Mutating an antibody Fv against ribosomal protein S17e

The target is the archaeal 30S ribosomal protein S17e.

Target sequence: MGRIKSALIKRTSHQLLKEDNDFTDSFDYNKKLLKDTMPSKKTRNKIAGYLARLKKAETKKHEKDASPTQPKPEER

Starting Fv, numbered sequentially along each chain: VH: QVQLVESGGGVVRPGRSLRLSCAASGFTLSTKKMNWVRQAPGKGLEWVAYISMAGRTKYYRDSVKGRFTISRDDSKNTLYLQMNSLRTEDTAVYYCAREDFEITDEMLLPFGMDVWGLGTTVTVSS VL: DIVMTQSPLSLSVTPGEPASISCRSSQSLLNDFGQNLLDWYLQKPGHSPQLLIYLASYRASGVPDRFSGSGSGTEYTLKISRVEAEDVGVYYCMQRLESPRTFGQGTKLEIK

Predicted complex (target, then binder):
């Protein structure tokens, strides 16, 4: 079993947010969505926590910027 | 064993509605991306609709947008496709398919559709 | 929409001989993480499709190692090193980089 690097946590979290936007600023919710993944429980929890931090920052940016209501283009 | 079983197909006239079901067993549906794919008689595969892990994102092919709705019921571990205003070109075998991912010690590997149902036949004819 | 073009559309192979199927996309299938979002599926006669290869080159669980995928960007190849009778069916490539997800036309593989 290989060691999980901090770069892995960050890259995987960014990839998850880019390809699927179901994650939230809730650690416990994100952890449940990842429950069937292959990484260790420790790695899953680190990814879930980092996702929550990224979503919290995203929410703060949207509130400050008062973004236009135009939706993103459909992906996939 | 991991399994998907579709039901709800049938023969209907144009303009009518059908609701397809896809019952999942051996895994929790609400943590997976799900797709509907169809195949007209003697033709190739055609993607129809997608729903994200928690159901917050849904995509449809243009020819069914506004007529079809993908949804799921987590308490029944079941995926649905509501098909309204059916047309003869909607005639096909409809498959549901699970999409999953793996996180290795190096990277995230998003899989394709790794588990498929048996299909249910929809025939739209006058 | 991303157009997926397969060739050949039909292939007749002597058992034990290799087979090669190509798939070309109208635009690159690389995502921002360097992965080619291209999969290969086999539909055996009378059966549902089954995943063979994902991300251009990764074999799905339970798929024999005589199946291999390669390619990047807009050109992809599925190879079967030694065709067996159980390999008969229609092979599809599919892209999942953008919506709508699109399949190639299919390649029917038959035994001579």

All structures and binding effects here are computed predictions that experiments would have to confirm.

The first trial pairs VH G55R with VH F101Y. VH Gly55 grazes the target's Asp22, while VH Phe101 rests on its Leu16, Leu34 and Thr37 (numbered residues without a VH or VL label are always the target's). Would the mutant hold on more firmly? No, less firmly, by prediction. No reliable pose emerges to explain why, and the starting design remains the reference, the best so far.

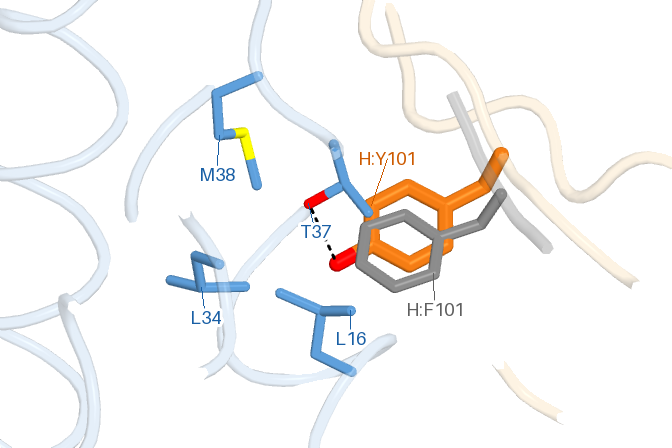
VH F101Y is shown with the old side chain in gray, the new one in orange, and the target's Leu16, Leu34, Thr37 and Met38 in blue. Throughout, dashed lines are the polar contacts of just the one model drawn; the discussion ignores those that don't recur across predictions.

VL D32E with VL R101Y: keep or toss? VL Asp32 forms a salt bridge with Lys18, and VL Arg101 has no lasting contact. Either would do, as predicted binding hardly moves, so the reference stays. The longer glutamate preserves the bridge and also leans on Lys18, suggesting that both acids suit this spot. The tyrosine finds no steady partner.

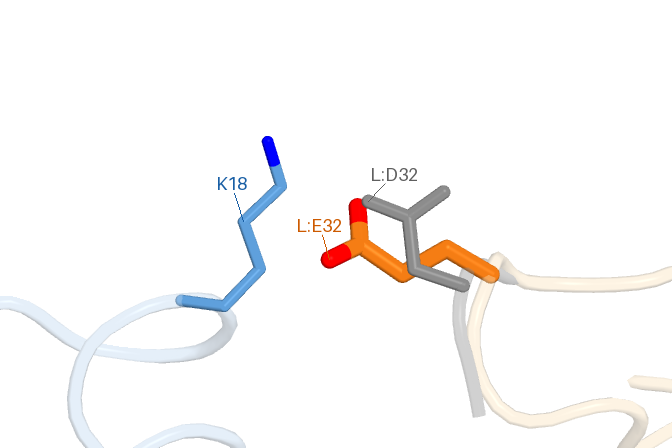
VL D32E is shown beside the target's Lys18.

VH Leu108 lies against Thr12, Gln15 and Leu16, and VL Pro100 brushes Arg76. Would VH L108F with VL P100V weaken the Fv's hold or strengthen it? Neither, in the prediction, and both are set aside. The phenylalanine trades Thr12 for Glu19 along the same helix, perhaps an even exchange, while the valine makes no stable contact.

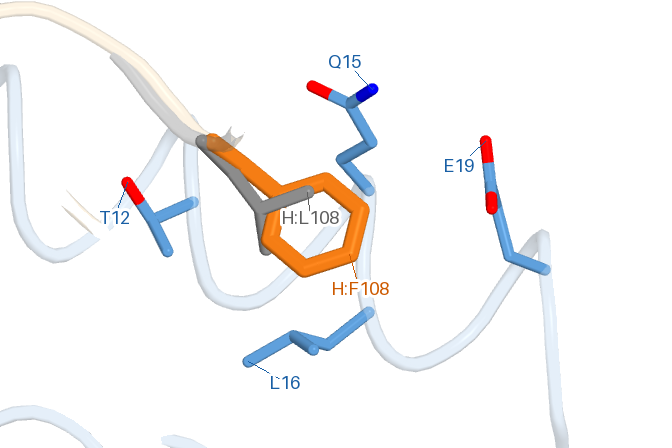
VH L108F appears with the target's Thr12, Gln15, Leu16 and Glu19.

What do VH E102W and VH L108T do to binding? VH Glu102 has no regular partner, whereas VH Leu108 covers that helical patch. The mutations leave predicted binding about unchanged and are not adopted. The pose shifts, with tryptophan lying along Asp36 to Pro39 and threonine holding only Gln15, partly through a backbone hydrogen bond. Gains at one site may offset losses at the other.

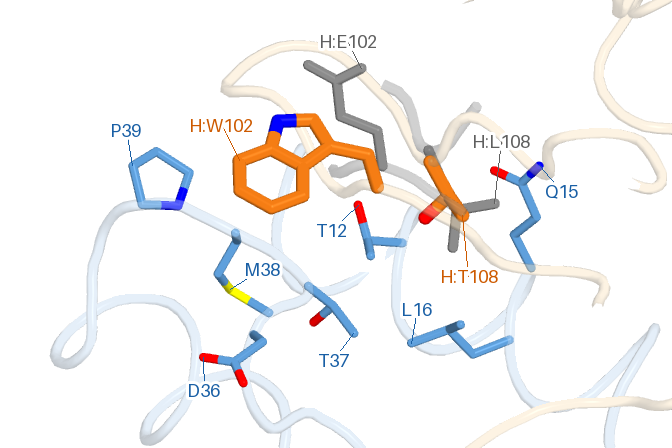
VH L108T and VH E102W are drawn with the target's Thr12, Gln15, Leu16 and Asp36 to Pro39.

VH Ile103 touches Thr12 and Pro39, and the backbone of VH Glu106 hydrogen-bonds to Arg11. Would VH I103L with VH E106K give a firmer grip? Yes, the modelled grip is firmer, and this becomes the reference. Leucine, branching farther from the backbone, additionally reaches Leu8 and Met38, while the lysine only skims Leu8 and Arg11. Better hydrophobic packing is a plausible cause, though the mutations are not tested separately.

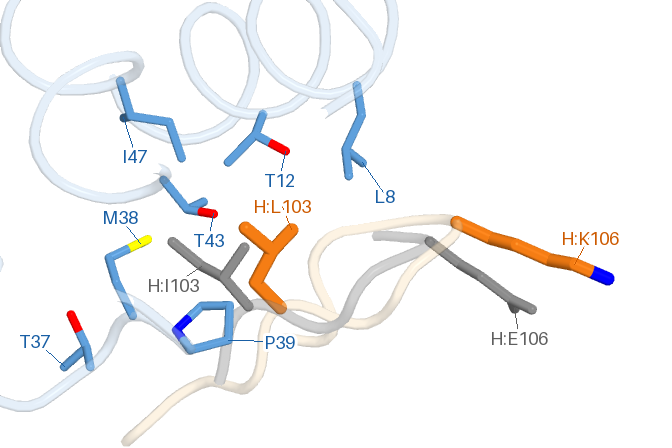
VH I103L and VH E106K are shown near the target's Leu8, Thr12, Met38 and Pro39.

VH A54R with VH L103H: keep or toss? VH Ala54 nestles against Asp22 and bonds to it through the backbone, and VH Leu103 spans Leu8, Thr12, Met38 and Pro39. Toss them, as predicted binding worsens. Arginine reaches Tyr29 and Leu33 but loses the backbone bond, while histidine retains the packing and hydrogen-bonds to Thr12 and Thr37. The new bonds may not repay disturbing the hold on Asp22 or placing a polar ring among greasy neighbours.

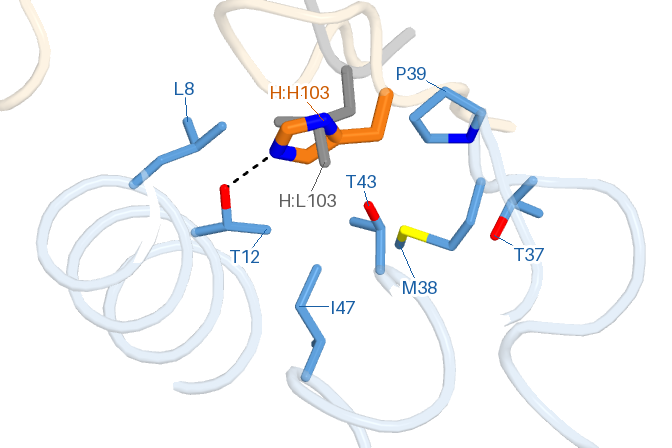
VH L103H appears among the target's Leu8, Thr12, Thr37, Met38 and Pro39.

VH Arg56 also meets Asp22 through packing and a backbone hydrogen bond. Would VH R56S help or hurt alongside VH L103I, which replaces the leucine on Leu8, Thr12, Met38 and Pro39? The pair is predicted to hurt. Serine adds a side-chain hydrogen bond to Asp22, but isoleucine gives up Leu8 and Pro39 for Ile47, possibly a poorer fit.

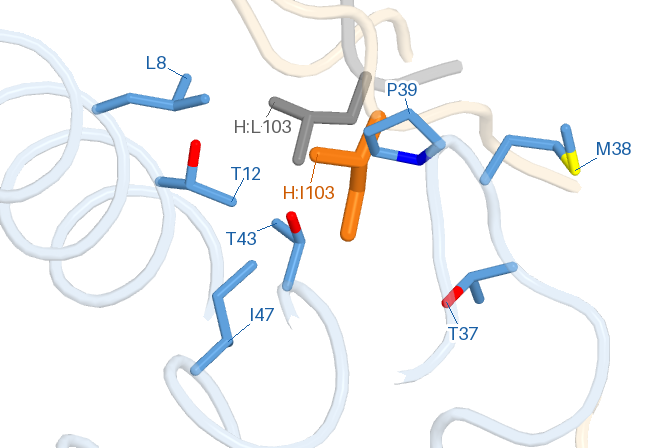
VH L103I is drawn with the target's Leu8, Thr12, Met38, Pro39 and Ile47.

What happens when VH R56S, at Asp22, comes instead with VL D32E, at the Lys18 salt bridge? Computed binding stays about level, and the reference stands. Serine hydrogen-bonds to Asn21 and Asp22, and glutamate maintains the bridge. Serine thus seems tolerable, which points to isoleucine as the previous trial's likelier problem.

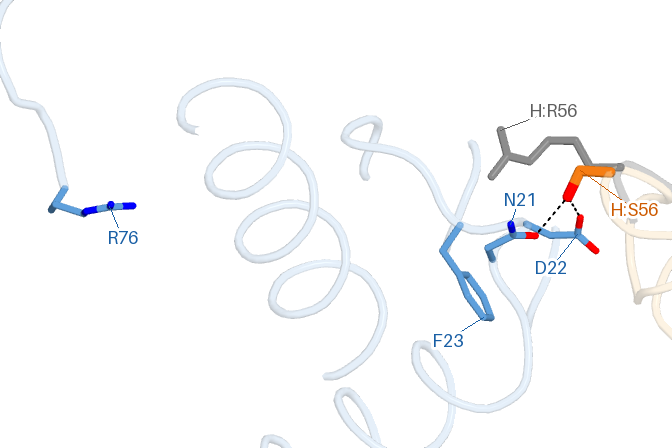
VH R56S is shown with the target's Asn21, Asp22, Phe23 and Arg76.

VH Thr57 only grazes Asp22, while VH Leu103 sits on the patch around Met38. Would VH T57N with VH L103I hold the target more tightly? No, a looser hold is predicted. Asparagine merely skirts Asp20 to Asp22. Isoleucine gains a backbone bond with Thr37 but again misses Leu8 and Pro39, which may matter more.

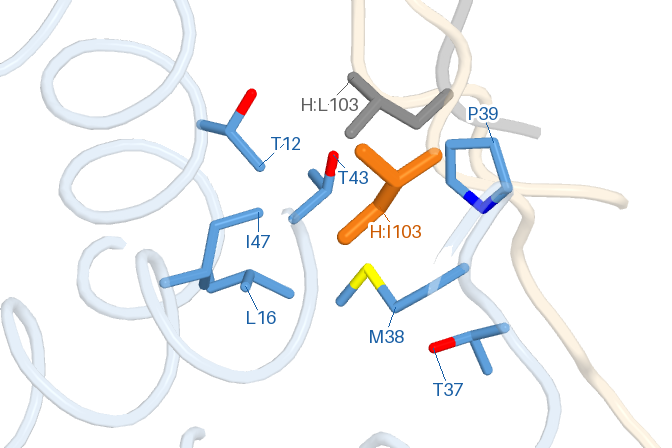
VH L103I appears beside the target's Thr12, Thr37, Met38, Pro39 and Ile47.

VH R56G with VL F33K: keep or discard? VH Arg56 lies on Asp22, and VL Phe33 on Gln15 and Lys18. Discard, since modelled binding weakens. Glycine retains just the backbone bond to Asp22, and lysine makes no steady contact. Replacing an aromatic surface with a positive charge near Lys18 is a likely cost, and glycine may also loosen its loop.

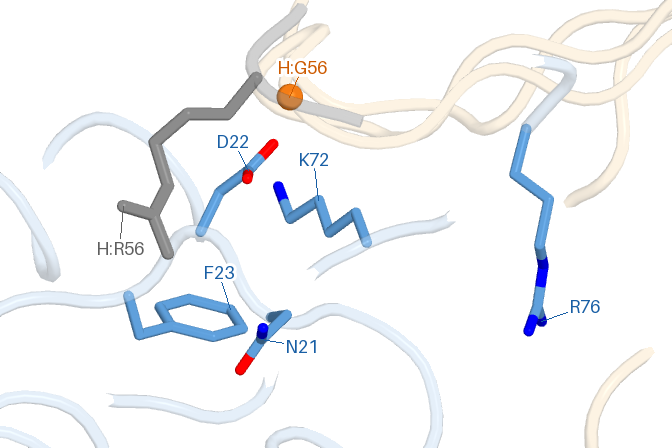
VH R56G is drawn with the target's Asn21, Asp22, Phe23, Lys72 and Arg76.

Would VH R56E, against Asp22, and VH L103I, against the Met38 patch, give a stronger binder or a weaker one? Weaker, by prediction. Glutamate preserves the arginine's contacts but brings like charges together, and isoleucine touches only Thr12 and Met38. Either change could be responsible.

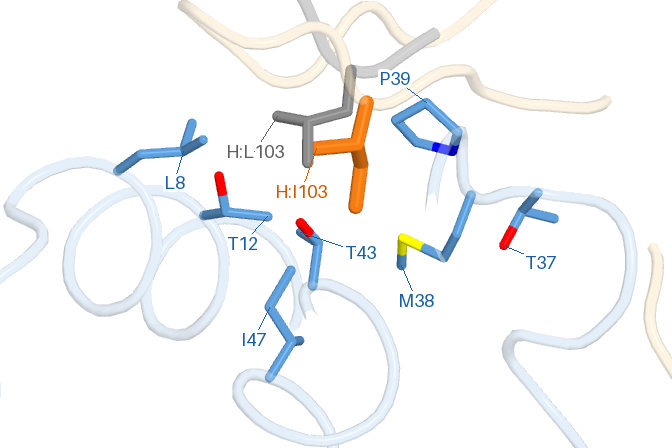
VH L103I is shown near the target's Leu8, Thr12, Met38 and Pro39.

VH Ala54 sits against Asp22, and VH Met107 scarcely reaches Leu8. How do VH A54H and VH M107Y affect binding? They are expected to impair it. Tyrosine stays peripheral. Histidine picks up Leu33, but VH Thr31 and VH Met53 both lose it, suggesting that the larger ring crowds its neighbours.

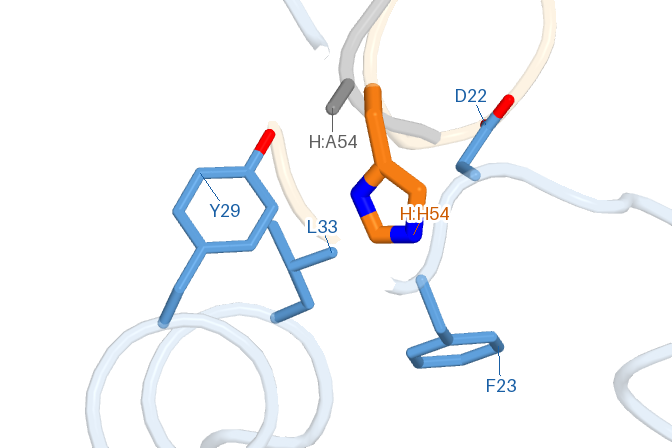
VH A54H appears with the target's Asp22, Phe23, Tyr29 and Leu33.

VH Ser30 brushes Leu33, and VH Met53 contacts Asp20, Phe23 and Leu33, with a backbone bond to Asp22. Would VH S30F and VH M53W strengthen the hold? No, the predicted hold weakens. Phenylalanine settles on Lys32 and Leu33, and tryptophan exchanges Asp20 for Leu16 and Leu34. These contacts look reasonable and do not explain the decline.

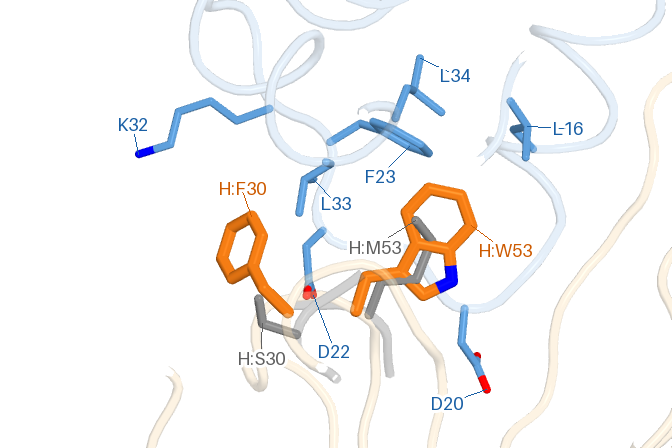
VH M53W and VH S30F are drawn with the target's Leu16, Asp20, Phe23, Lys32, Leu33 and Leu34.

VH T31Y with VH L103I: keep or toss? VH Thr31 rests on Leu33, and VH Leu103 bridges Leu8 and Pro39. Toss, because computed binding falls. Tyrosine adds Lys32, while isoleucine once more leaves Leu8 and Pro39 for Ile47, a recurring loss that may outweigh the addition.

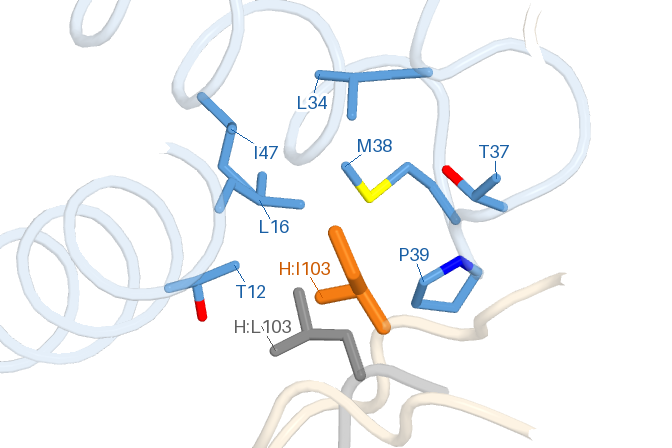
VH L103I is shown among the target's Thr12, Leu16, Thr37, Met38, Pro39 and Ile47.

VH Pro110 lightly touches Gln15 and Glu19, and VL Phe33 covers Gln15 and Lys18. Would VH P110L with VL F33Y loosen the grip or tighten it? Tighten it, by prediction, and both enter the reference. Leucine remains marginal, while tyrosine leaves Lys18, stays on Gln15 and hydrogen-bonds to that residue's backbone. VH Leu103 also gains a backbone bond with Thr37. The new hydroxyl may help, as may freeing CDR-H3 from a proline.

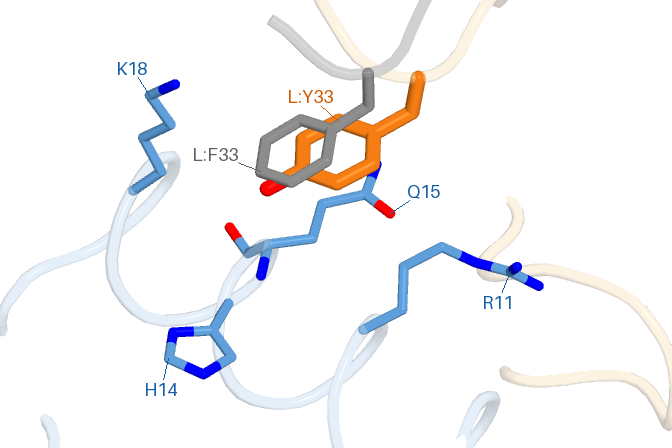
VL F33Y appears beside the target's Arg11, His14, Gln15 and Lys18.

What do VH L103I and VH K106R do here? In this reference VH Leu103 holds its patch and Thr37, and the backbone of VH Lys106 bonds to Arg11. The mutations sharply impair predicted binding. Arginine preserves that bond, but isoleucine loses Leu8 and the Thr37 bond. It retains Pro39 this time, hinting that Leu8 is the more telling contact.

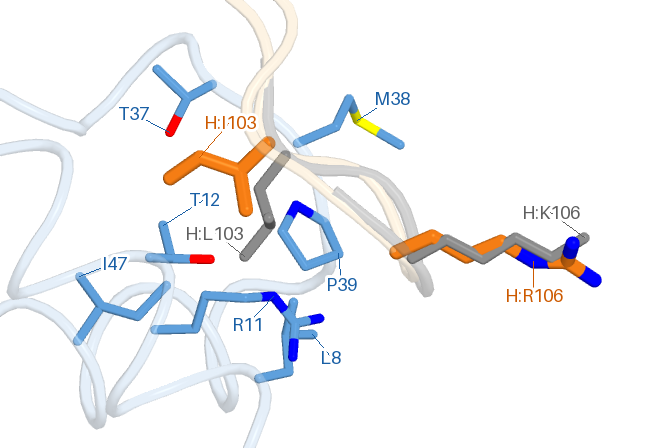
VH L103I and VH K106R are drawn with the target's Leu8, Arg11, Thr12, Thr37, Met38 and Pro39.

Would the Fv hold more firmly with VH L103I and VL Y33I, replacing the leucine on Leu8 and the tyrosine bonded to Gln15? No, far less firmly, in the model. VH Ile103 drops Leu8 and Pro39. VL Ile33 touches Arg11 and Gln15 but has no hydroxyl to offer, and VL Gln35 also loses its bond to Gln15. Weakening both sites together may explain the large fall.

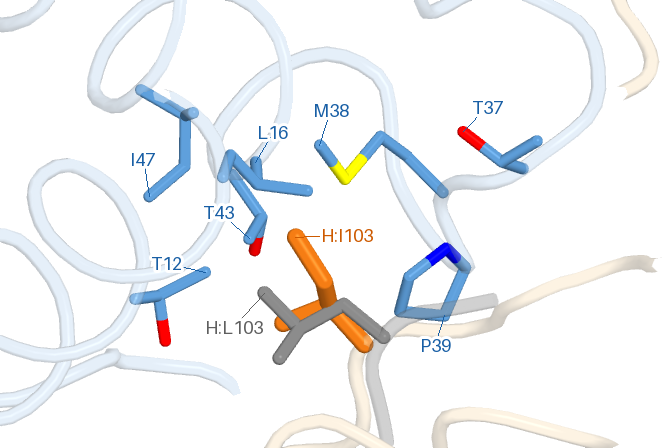
VH L103I is shown with the target's Thr12, Thr37, Met38, Pro39 and Ile47.

VH M107E with VL R96S: keep or drop? VH Met107 just skims Leu8, and VL Arg96 has no persistent contact. Keep, as predicted binding improves, making this the reference. Neither new side chain engages the target more than before, although VH Tyr50 gains a hydrogen bond to Asp20. The direct contacts offer no explanation, but a more negative Fv may suit this lysine-rich target.

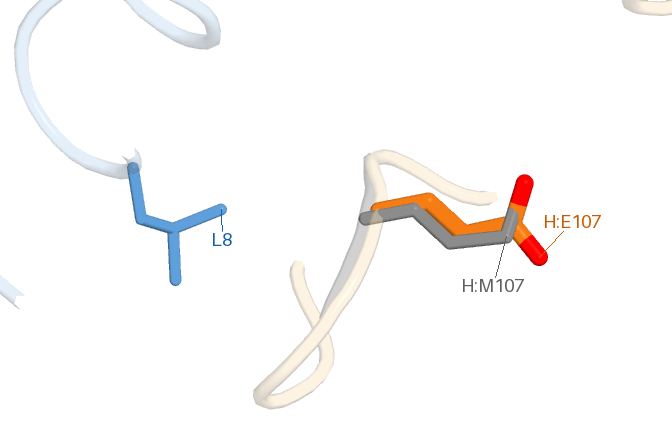
VH M107E appears near the target's Leu8.

That design is the best overall, carrying VH I103L, E106K, M107E and P110L with VL F33Y and R96S. It is predicted to bind far better than the start, with moderate confidence in the modelled interface.

Final Fv: VH: QVQLVESGGGVVRPGRSLRLSCAASGFTLSTKKMNWVRQAPGKGLEWVAYISMAGRTKYYRDSVKGRFTISRDDSKNTLYLQMNSLRTEDTAVYYCAREDFELTDKELLLFGMDVWGLGTTVTVSS VL: DIVMTQSPLSLSVTPGEPASISCRSSQSLLNDYGQNLLDWYLQKPGHSPQLLIYLASYRASGVPDRFSGSGSGTEYTLKISRVEAEDVGVYYCMQSLESPRTFGQGTKLEIK

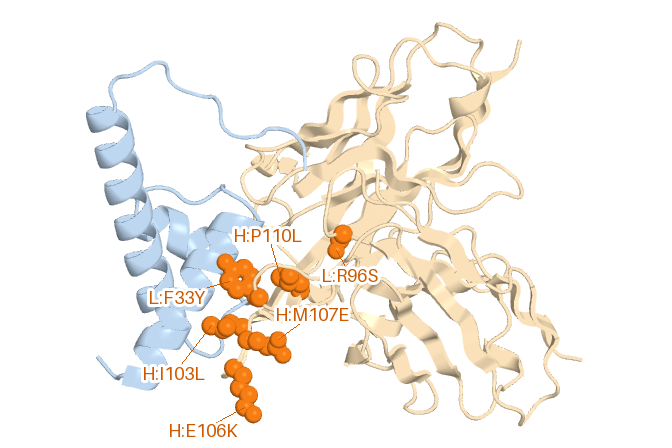
The whole final complex is shown with the target in pale blue, the Fv in pale orange and the side chains that differ from the start as orange spheres.

Against this target, the predictions favor hydrophobic CDR-H3 side chains: VH Phe101 on Leu16, Leu34 and Thr37, VH Leu108 on Gln15 and Leu16, and VH Leu103 reaching across Leu8, Thr12, Met38 and Pro39. The acidic loop at Asp20 and Asp22 takes hydrogen bonds from CDR-H2, supplied by the hydroxyls of VH Tyr50 and VH Ser52 and the backbones of VH Met53 and the small VH Ala54. On the light chain, the predictions favor an acid at VL position 32 for Lys18, with the aromatic VL Tyr33 and the polar VL Gln35 on Gln15.

They disfavor isoleucine or histidine at VH position 103, bulkier residues at VH positions 53 to 55, and losing the ring at VL position 33. Extra contacts alone do not reliably improve predicted binding, and since every mutation comes with a partner, each single-position preference remains an inference.